# Nanobody replacements against a bacterial DUF6876 domain-containing protein

Target, the DUF6876 domain-containing protein: MEQKEQLTPTQILNSLHGFIGSEQFYRIYPNVIITEGVKFLCDQANCFWLIDCIYSYQTIKKVAVETFQVIDLTVDLANHTGLIVVTDGNEVELMRQELEFTDFPLSQIRLYYTDSTVLLPREY

Starting nanobody (numbered sequentially, like the target): QVQLQESGGGLVQPGGSLRLSCAASGTSVSKNLMGWYRQAPGKERELVASILYAGITFYAESVEGRFTISRDNVKNTLYLQMNSLKPEDTAMYYCRDINSGSWGQGTQVTVSS

A model of the two together, with the target as the first chain:
Amino acid sequence: MEQKEQLTPTQILNSLHGFIGSEQFYRIYPNVIITEGVKFLCDQANCFWLIDCIYSYQTIKKVAVETFQVIDLTVDLANHTGLIVVTDGNEVELMRQELEFTDFPLSQIRLYYTDSTVLLPREY
Amino acid sequence: QVQLQESGGGLVQPGGSLRLSCAASGTSVSKNLMGWYRQAPGKERELVASILYAGITFYAESVEGRFTISRDNVKNTLYLQMNSLKPEDTAMYYCRDINSGSWGQGTQVTVSS
């Protein structure tokens, strides 16, 4: 699936609701695969860097041992700052990363990482 | 605006060493997830090494034990020390502020066989 549209933040959010599963998967790193919905997000929000972050976080033992990880990005759109928090499936924080600058266009996005795959919550 | 400028590339014999530098402005190398990537001809750009805010490092399997990522907070500069270089390390090397997605222009490393 190939997406070339320039979508507004609201249009991106609305489109994400349509990704409730994935038939195609895209390997970015040996242990990081992304779904169709995550690829759409990365294409539209120019956020493949977030996939690189998730990949790098797997070098942290506390993170790597968790088989199900929740990645929450929150963004202060006015100041272009953000926060990444990684938790397990029980809201126990594994790590956090302050972002001094981000142009990510949404105020919040949640991703899951399990079985080497980054997914949208609705695709799980 | 994040600006990243790499230097230190060049031609080196197998077994040799190089130190790459990445001077940064508009971002803090000590507070952001910073990385070095490389792209060999005909291949996709790959993450080689990264350093997290807390100083935790990641290395690609192909370079572990040979390359060392580091930073100088005073000079706001990211480094890649490359030892025991092999012909397969030949690539354009890029500095990146991973959190912002910003790239440098790249510096060529060529290891002659």

All structures here were predicted, and every binding outcome was computed from them, not measured.

## Trial 1: L33H + N99V

In the starting nanobody, the first parent, L33 (CDR1) lay against target C53 and S56, while N99 (CDR3) hydrogen-bonded to target Q97 and touched L99. Predicted binding was reduced. No reliable pose emerged, and the pair alone could not show which replacement mattered.

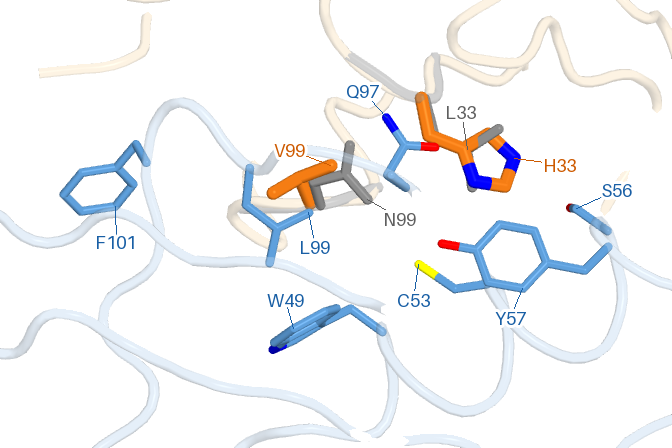
L33H + N99V overlaid on the parent's pose near target C53, S56, Q97 and L99, with old side chains gray, new ones orange and target residues blue. The close-ups each come from a single predicted structure, whose polar contacts are dashed; the text goes by what most predictions agree on, which may be fewer bonds.

## Trial 2: K31R

K31 in CDR1 made a salt bridge with target E100 and a backbone hydrogen bond to Q97. The calculation disfavored the replacement, leaving the pose uncertain. Arginine kept the charge, so its bulkier tip may have fitted poorly.

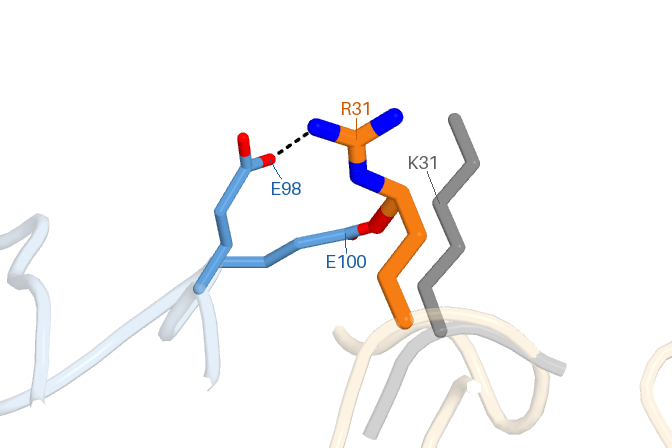
K31R beside target E98 and E100.

## Trial 3: F58N + R96K

The nanobody's F58 (CDR2) rested on target Y55 and T59, and its R96 (CDR3) touched target W49 and paired with D52. This variant was inferior by the score and had no dependable pose. Losing either the aromatic ring or arginine's broad charged group could have been responsible.

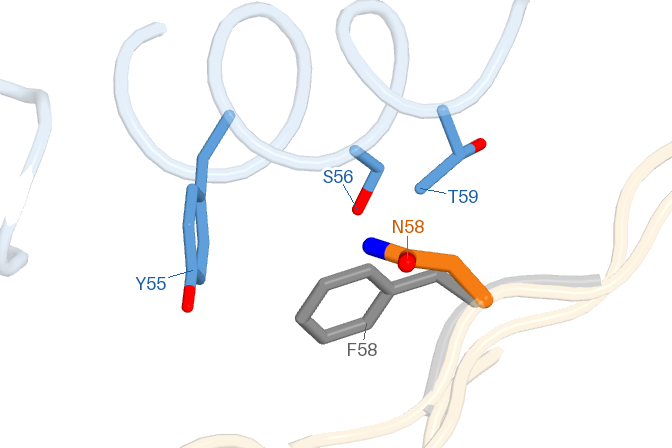
F58N overlaid on the parent's pose near target Y55, S56 and T59.

## Trial 4: N99V

This time only N99, the CDR3 contact with target Q97 and L99, was replaced. Predicted binding fell, and the nanobody could not be placed with confidence. Valine's side chain cannot hydrogen-bond, so this parent may have depended on the bond to Q97.

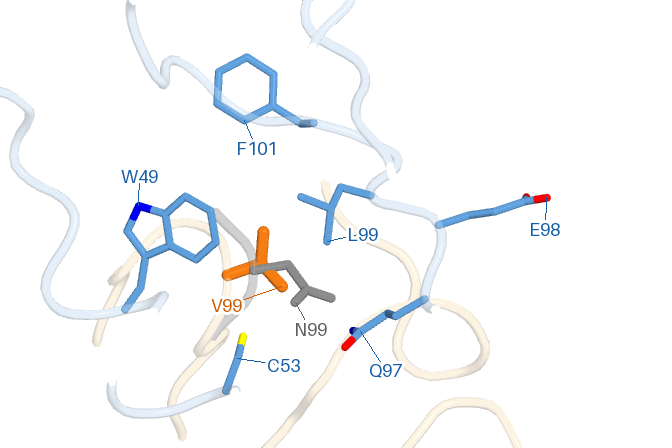
N99V near target Q97 and L99.

## Trial 5: Y53S + A54D + G101R

In CDR2, Y53 grazed target Q97 and A54 had no stable contact; G101 in CDR3 just brushed target W49. Predicted binding improved greatly, making this the parent.

R101 formed a salt bridge with target D103, while S53 and D54 made no lasting contact. The nanobody gained hydrogen bonds from N32, L47 and T57 to target E100, Y29 and T59, respectively. It lost the R96 salt bridge, the N99 hydrogen bond and I56's contact with target I60. The gain may have come from this broader rearrangement, and no single replacement could be credited.

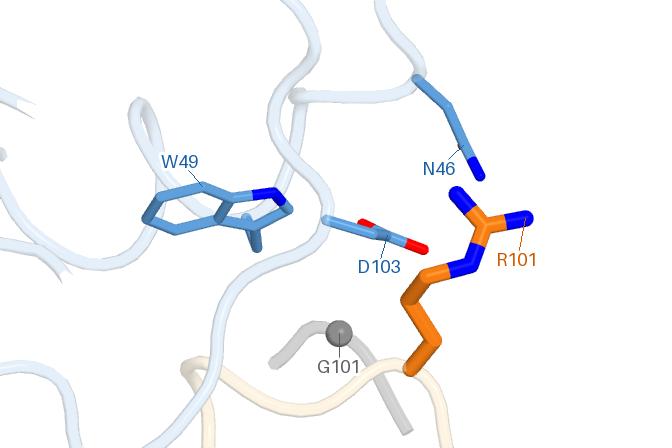
G101R near target N46, W49 and D103.

## Trial 6: S53Y + F58N + R101G

S53 had no stable contact, F58 covered target Y55, S56 and T59, and R101 paired with target D103. The combination was disfavored by the calculation.

Y53 reached target Q97 and the backbone of target R96, but N58 kept only T59 and G101 lost the salt bridge. Nanobody R96 regained target D52 as framework Y37 let go of it. Thinner packing at 58 plausibly contributed.

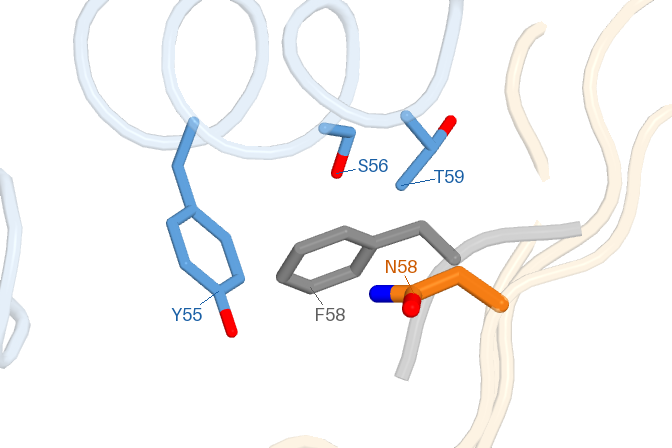
F58N beside target Y55, S56 and T59.

## Trial 7: N99V + S100R

In CDR3, N99 now touched only target L99, and S100 had no steady partner. The pair was superior by the score and was carried forward.

V99 nestled against target W49 and L99, and R100 lay against target F101. With the Q97 hydrogen bond already gone, valine probably cost less than in trial 4 and suited its hydrophobic neighbors, though R100 may have supplied the gain.

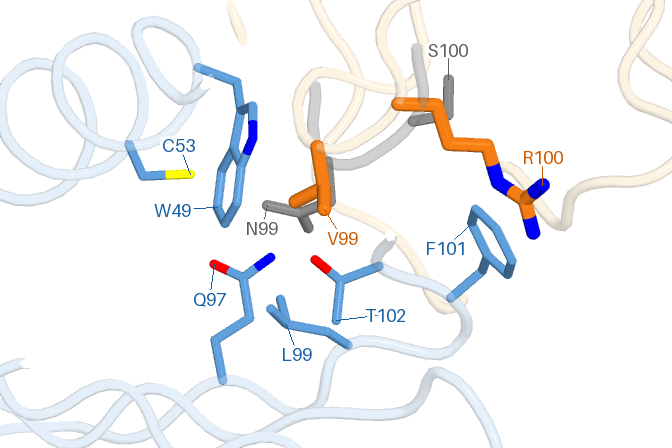
N99V + S100R near target W49, L99 and F101.

## Trial 8: T57P + F58D

In CDR2, the T57 backbone hydrogen-bonded to target T59, and F58 sat on target Y55, S56 and T59. Predicted binding dropped sharply, with no trustworthy pose. Proline restricts the backbone and lacks an amide hydrogen, while aspartate puts charge where a ring had packed; either could have disrupted this patch.

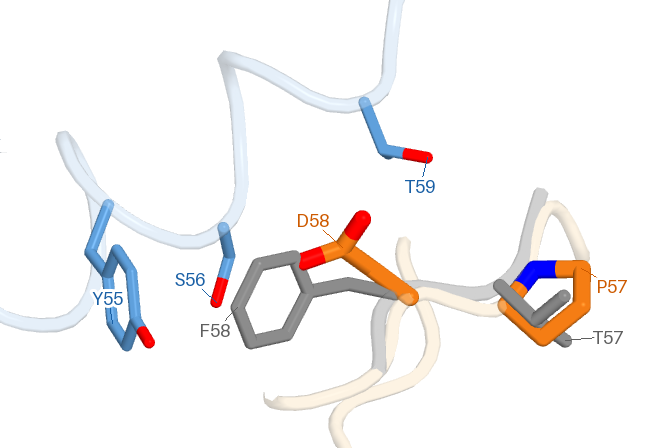
T57P + F58D overlaid on the parent's pose near target Y55, S56 and T59.

## Trial 9: L33H

L33 in CDR1 now contacted target C53 and Q97. The calculation favored histidine, and this variant became the parent.

H33 kept both partners, while nanobody S50 lost its hydrogen bond to target S56 and L52 left target I60. A flat, polar ring may suit the glutamine neighbor, but the contacts did not explain the gain.

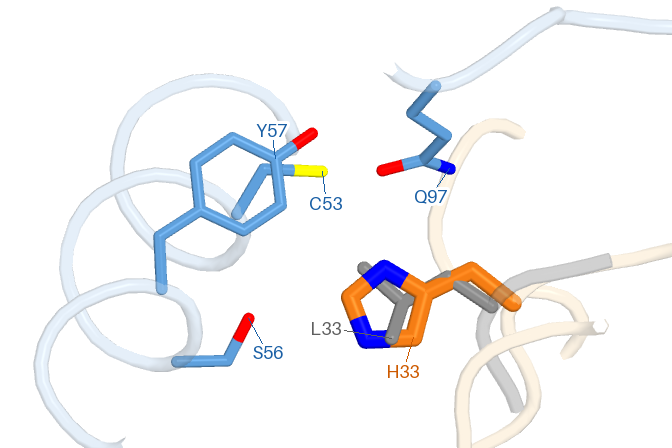
L33H near target C53 and Q97.

## Trial 10: I98H + R100E

These CDR3 residues leaned on target aromatics, I98 on W49 and R100 on F101. The variant was far inferior by the score, and its pose was unresolved. Histidine may have packed poorly on the tryptophan, or glutamate may have been repelled by nearby acidic target residues.

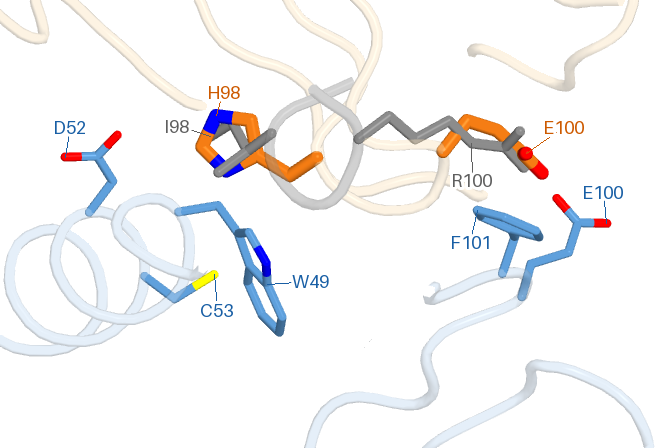
I98H + R100E overlaid on the parent's pose near target W49, D52, E100 and F101.

## Trial 11: L52I + F58Y

In CDR2, L52 touched target Q97, and F58 spanned target Y55, S56 and T59. Although both replacements were conservative, predicted binding was greatly reduced.

I52 only skimmed target M95, R96 and Q97, Y58 moved to target I60, and nanobody Y37 lost target D52. The altered branching or the added hydroxyl may have displaced a close-fitting surface.

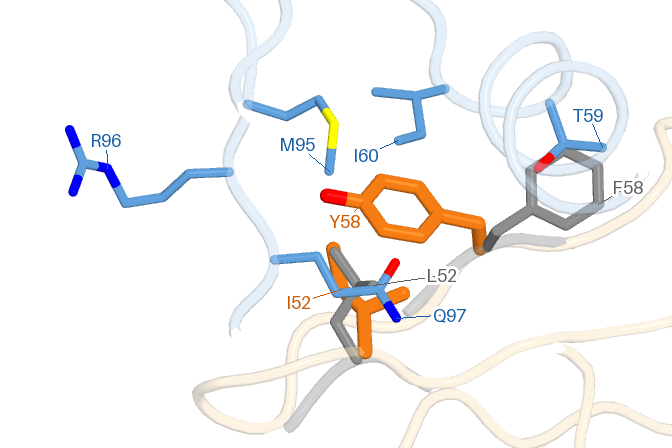
L52I + F58Y near target T59, I60 and Q97, with the parent overlaid on the new pose.

## Trial 12: H33L + R101G

H33 (CDR1) contacted target C53 and Q97, while R101 (CDR3) touched target N46 and paired with D103. The calculation strongly disfavored reverting both.

L33 merely grazed target S56, Y57 and Q97, G101 had no stable contact, and nanobody N32 lost its bond to target E100. Together with trial 9, this suggested that histidine seated CDR1 better.

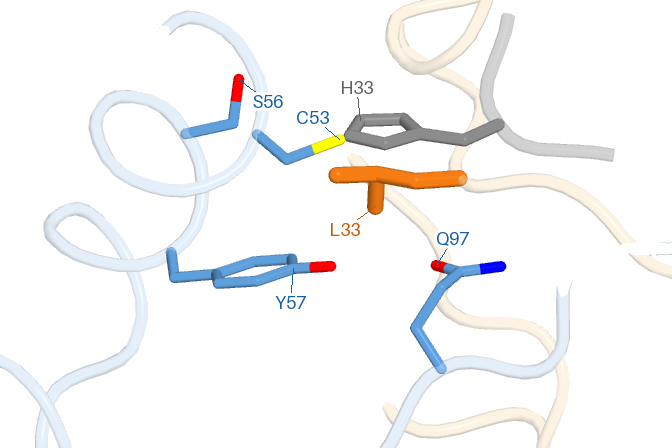
H33L near target C53, S56, Y57 and Q97.

## Trial 13: R100M + R101Y

In CDR3, R100 lay on target F101, and R101 reached target N46 and D103. The result was much inferior by the score, with no credible pose. Removing two positive charges beside an acidic surface may have hurt, as may tyrosine's bulk.

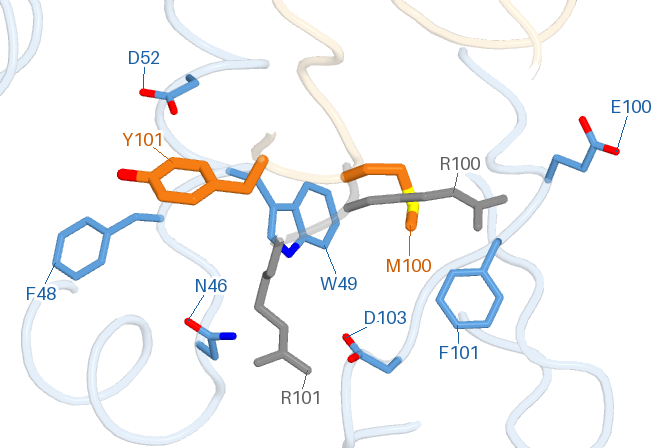
R100M + R101Y near target N46, F101 and D103.

## Trial 14: F58S + R101L

F58 (CDR2) packed against target Y55, S56 and T59, and R101 (CDR3) bridged to target D103. Predicted binding declined.

S58 hydrogen-bonded to target T59 and touched I60, L101 met target W49, and nanobody K31 paired with target E100. However, Y37 again lost target D52, suggesting that the new contacts did not make up for the ring's role in seating the nanobody.

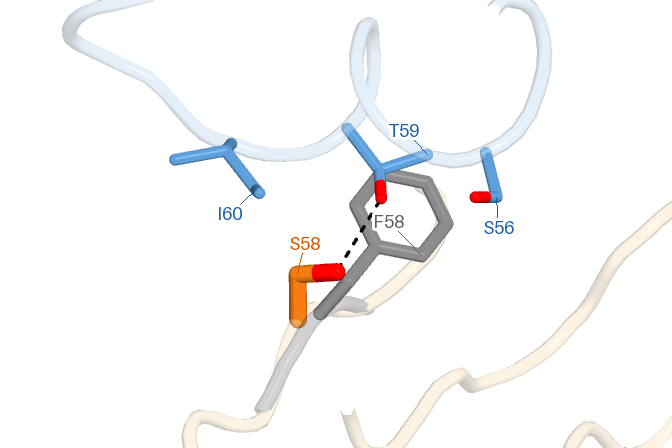
F58S near target S56, T59 and I60, with the parent overlaid on the new pose.

## Trial 15: S50T

S50 in CDR2 made only glancing contact with target S56. Predicted binding was essentially unchanged, so the parent stayed. T50 packed against S56 and nanobody L52 reached target Y57; apparently there was room for a methyl group but little to gain from it.

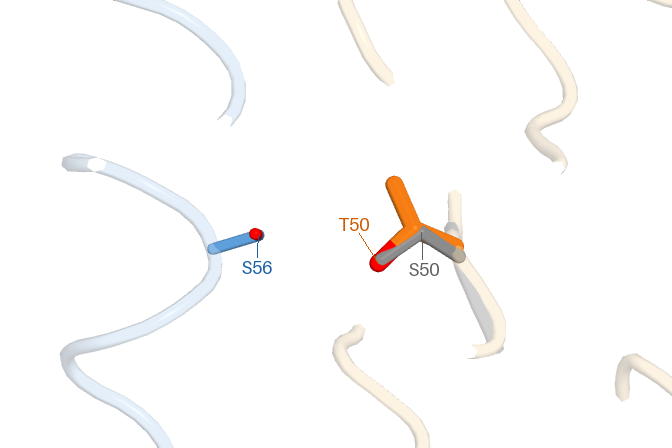
S50T beside target S56.

## Trial 16: R101G

R101, the CDR3 partner of target N46 and D103, was replaced alone. The score was about level, and the parent was retained.

G101 had no stable contact, so the salt bridge appeared dispensable here, perhaps because water competes for such charges. This pointed to H33L as the main cost in trial 12 and cautioned against crediting R101 for trial 5.

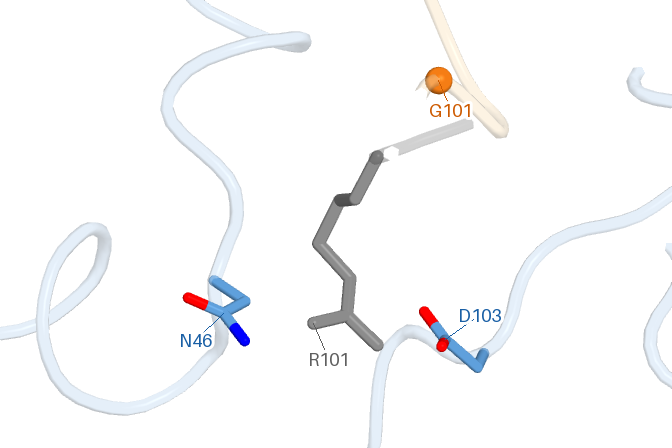
R101G near target N46 and D103.

## Trial 17: I98A

I98 in CDR3 rested on target W49. Alanine was heavily disfavored by the calculation and gave no convincing pose. Its lone methyl group probably could not cover the tryptophan or support the loop as isoleucine had.

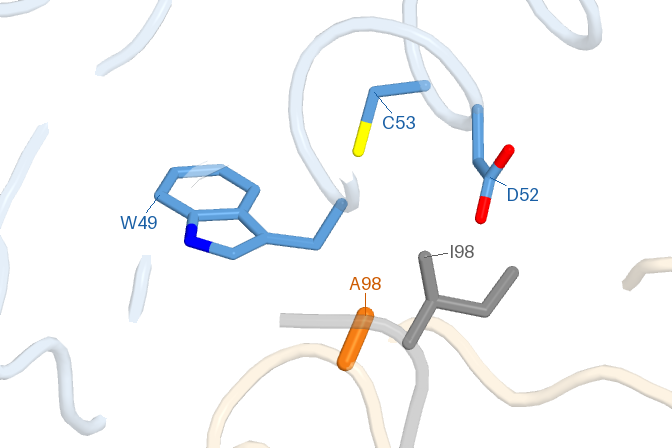
I98A overlaid on the parent's pose near target W49, D52 and C53.

## Trial 18: F58V + R101N

F58 (CDR2) covered target Y55, S56 and T59, while R101 (CDR3) met target N46 and D103. This variant was inferior by the score.

V58 kept S56 and T59 but lost Y55, and N101 had no steady partner. Nanobody S53 gained hydrogen bonds to target Q97, but Y37 lost target D52 and T57 lost its bond to T59. Since R101 had been dispensable, the smaller side chain at 58 was the likelier cause.

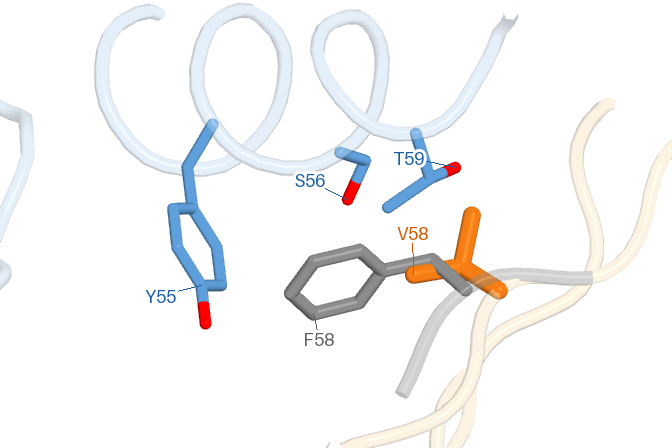
F58V beside target Y55, S56 and T59.

## What the predictions favor for this target

The best design came from trial 9 and carried L33H + Y53S + A54D + N99V + S100R + G101R. Its modelled interface was confident, and its predicted binding was greatly improved over the start.

Final nanobody: QVQLQESGGGLVQPGGSLRLSCAASGTSVSKNHMGWYRQAPGKERELVASILSDGITFYAESVEGRFTISRDNVKNTLYLQMNSLKPEDTAMYYCRDIVRRSWGQGTQVTVSS

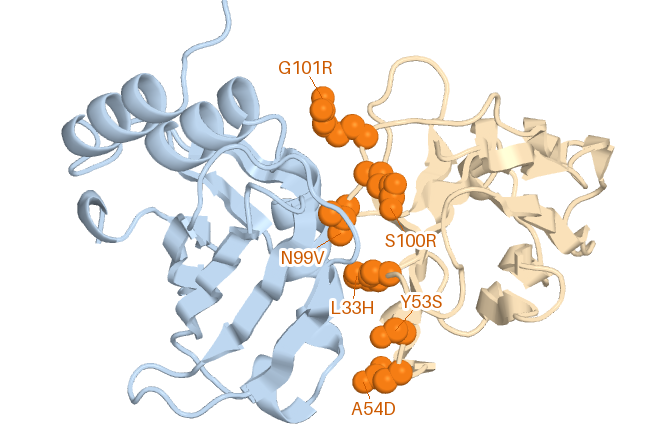
The final complex, with the target pale blue, the nanobody pale orange and side chains differing from the start as orange spheres.

The predictions favored a substantial hydrophobic side chain at nanobody position 98, isoleucine, against target W49. Beside it, V99 on target W49 and L99 and R100 on target F101 were favored as a pair. In CDR1, histidine was preferred to leucine at 33, facing target C53 and Q97, with N32 bonding to target E100.

In CDR2, the calculations favored keeping F58 on target Y55, S56 and T59. Every variant replacing it was inferior, although each carried other replacements too. All those with a usable pose also lost the hydrogen bond from framework Y37 to target D52, which looked worth preserving along with the backbone bonds from L47 and T57.

Position 50 tolerated threonine and 101 tolerated glycine. The predictions argued against shrinking I98, replacing F58, or replacing both CDR3 arginines together, and they did not reward extra contacts gained at the expense of this central packing.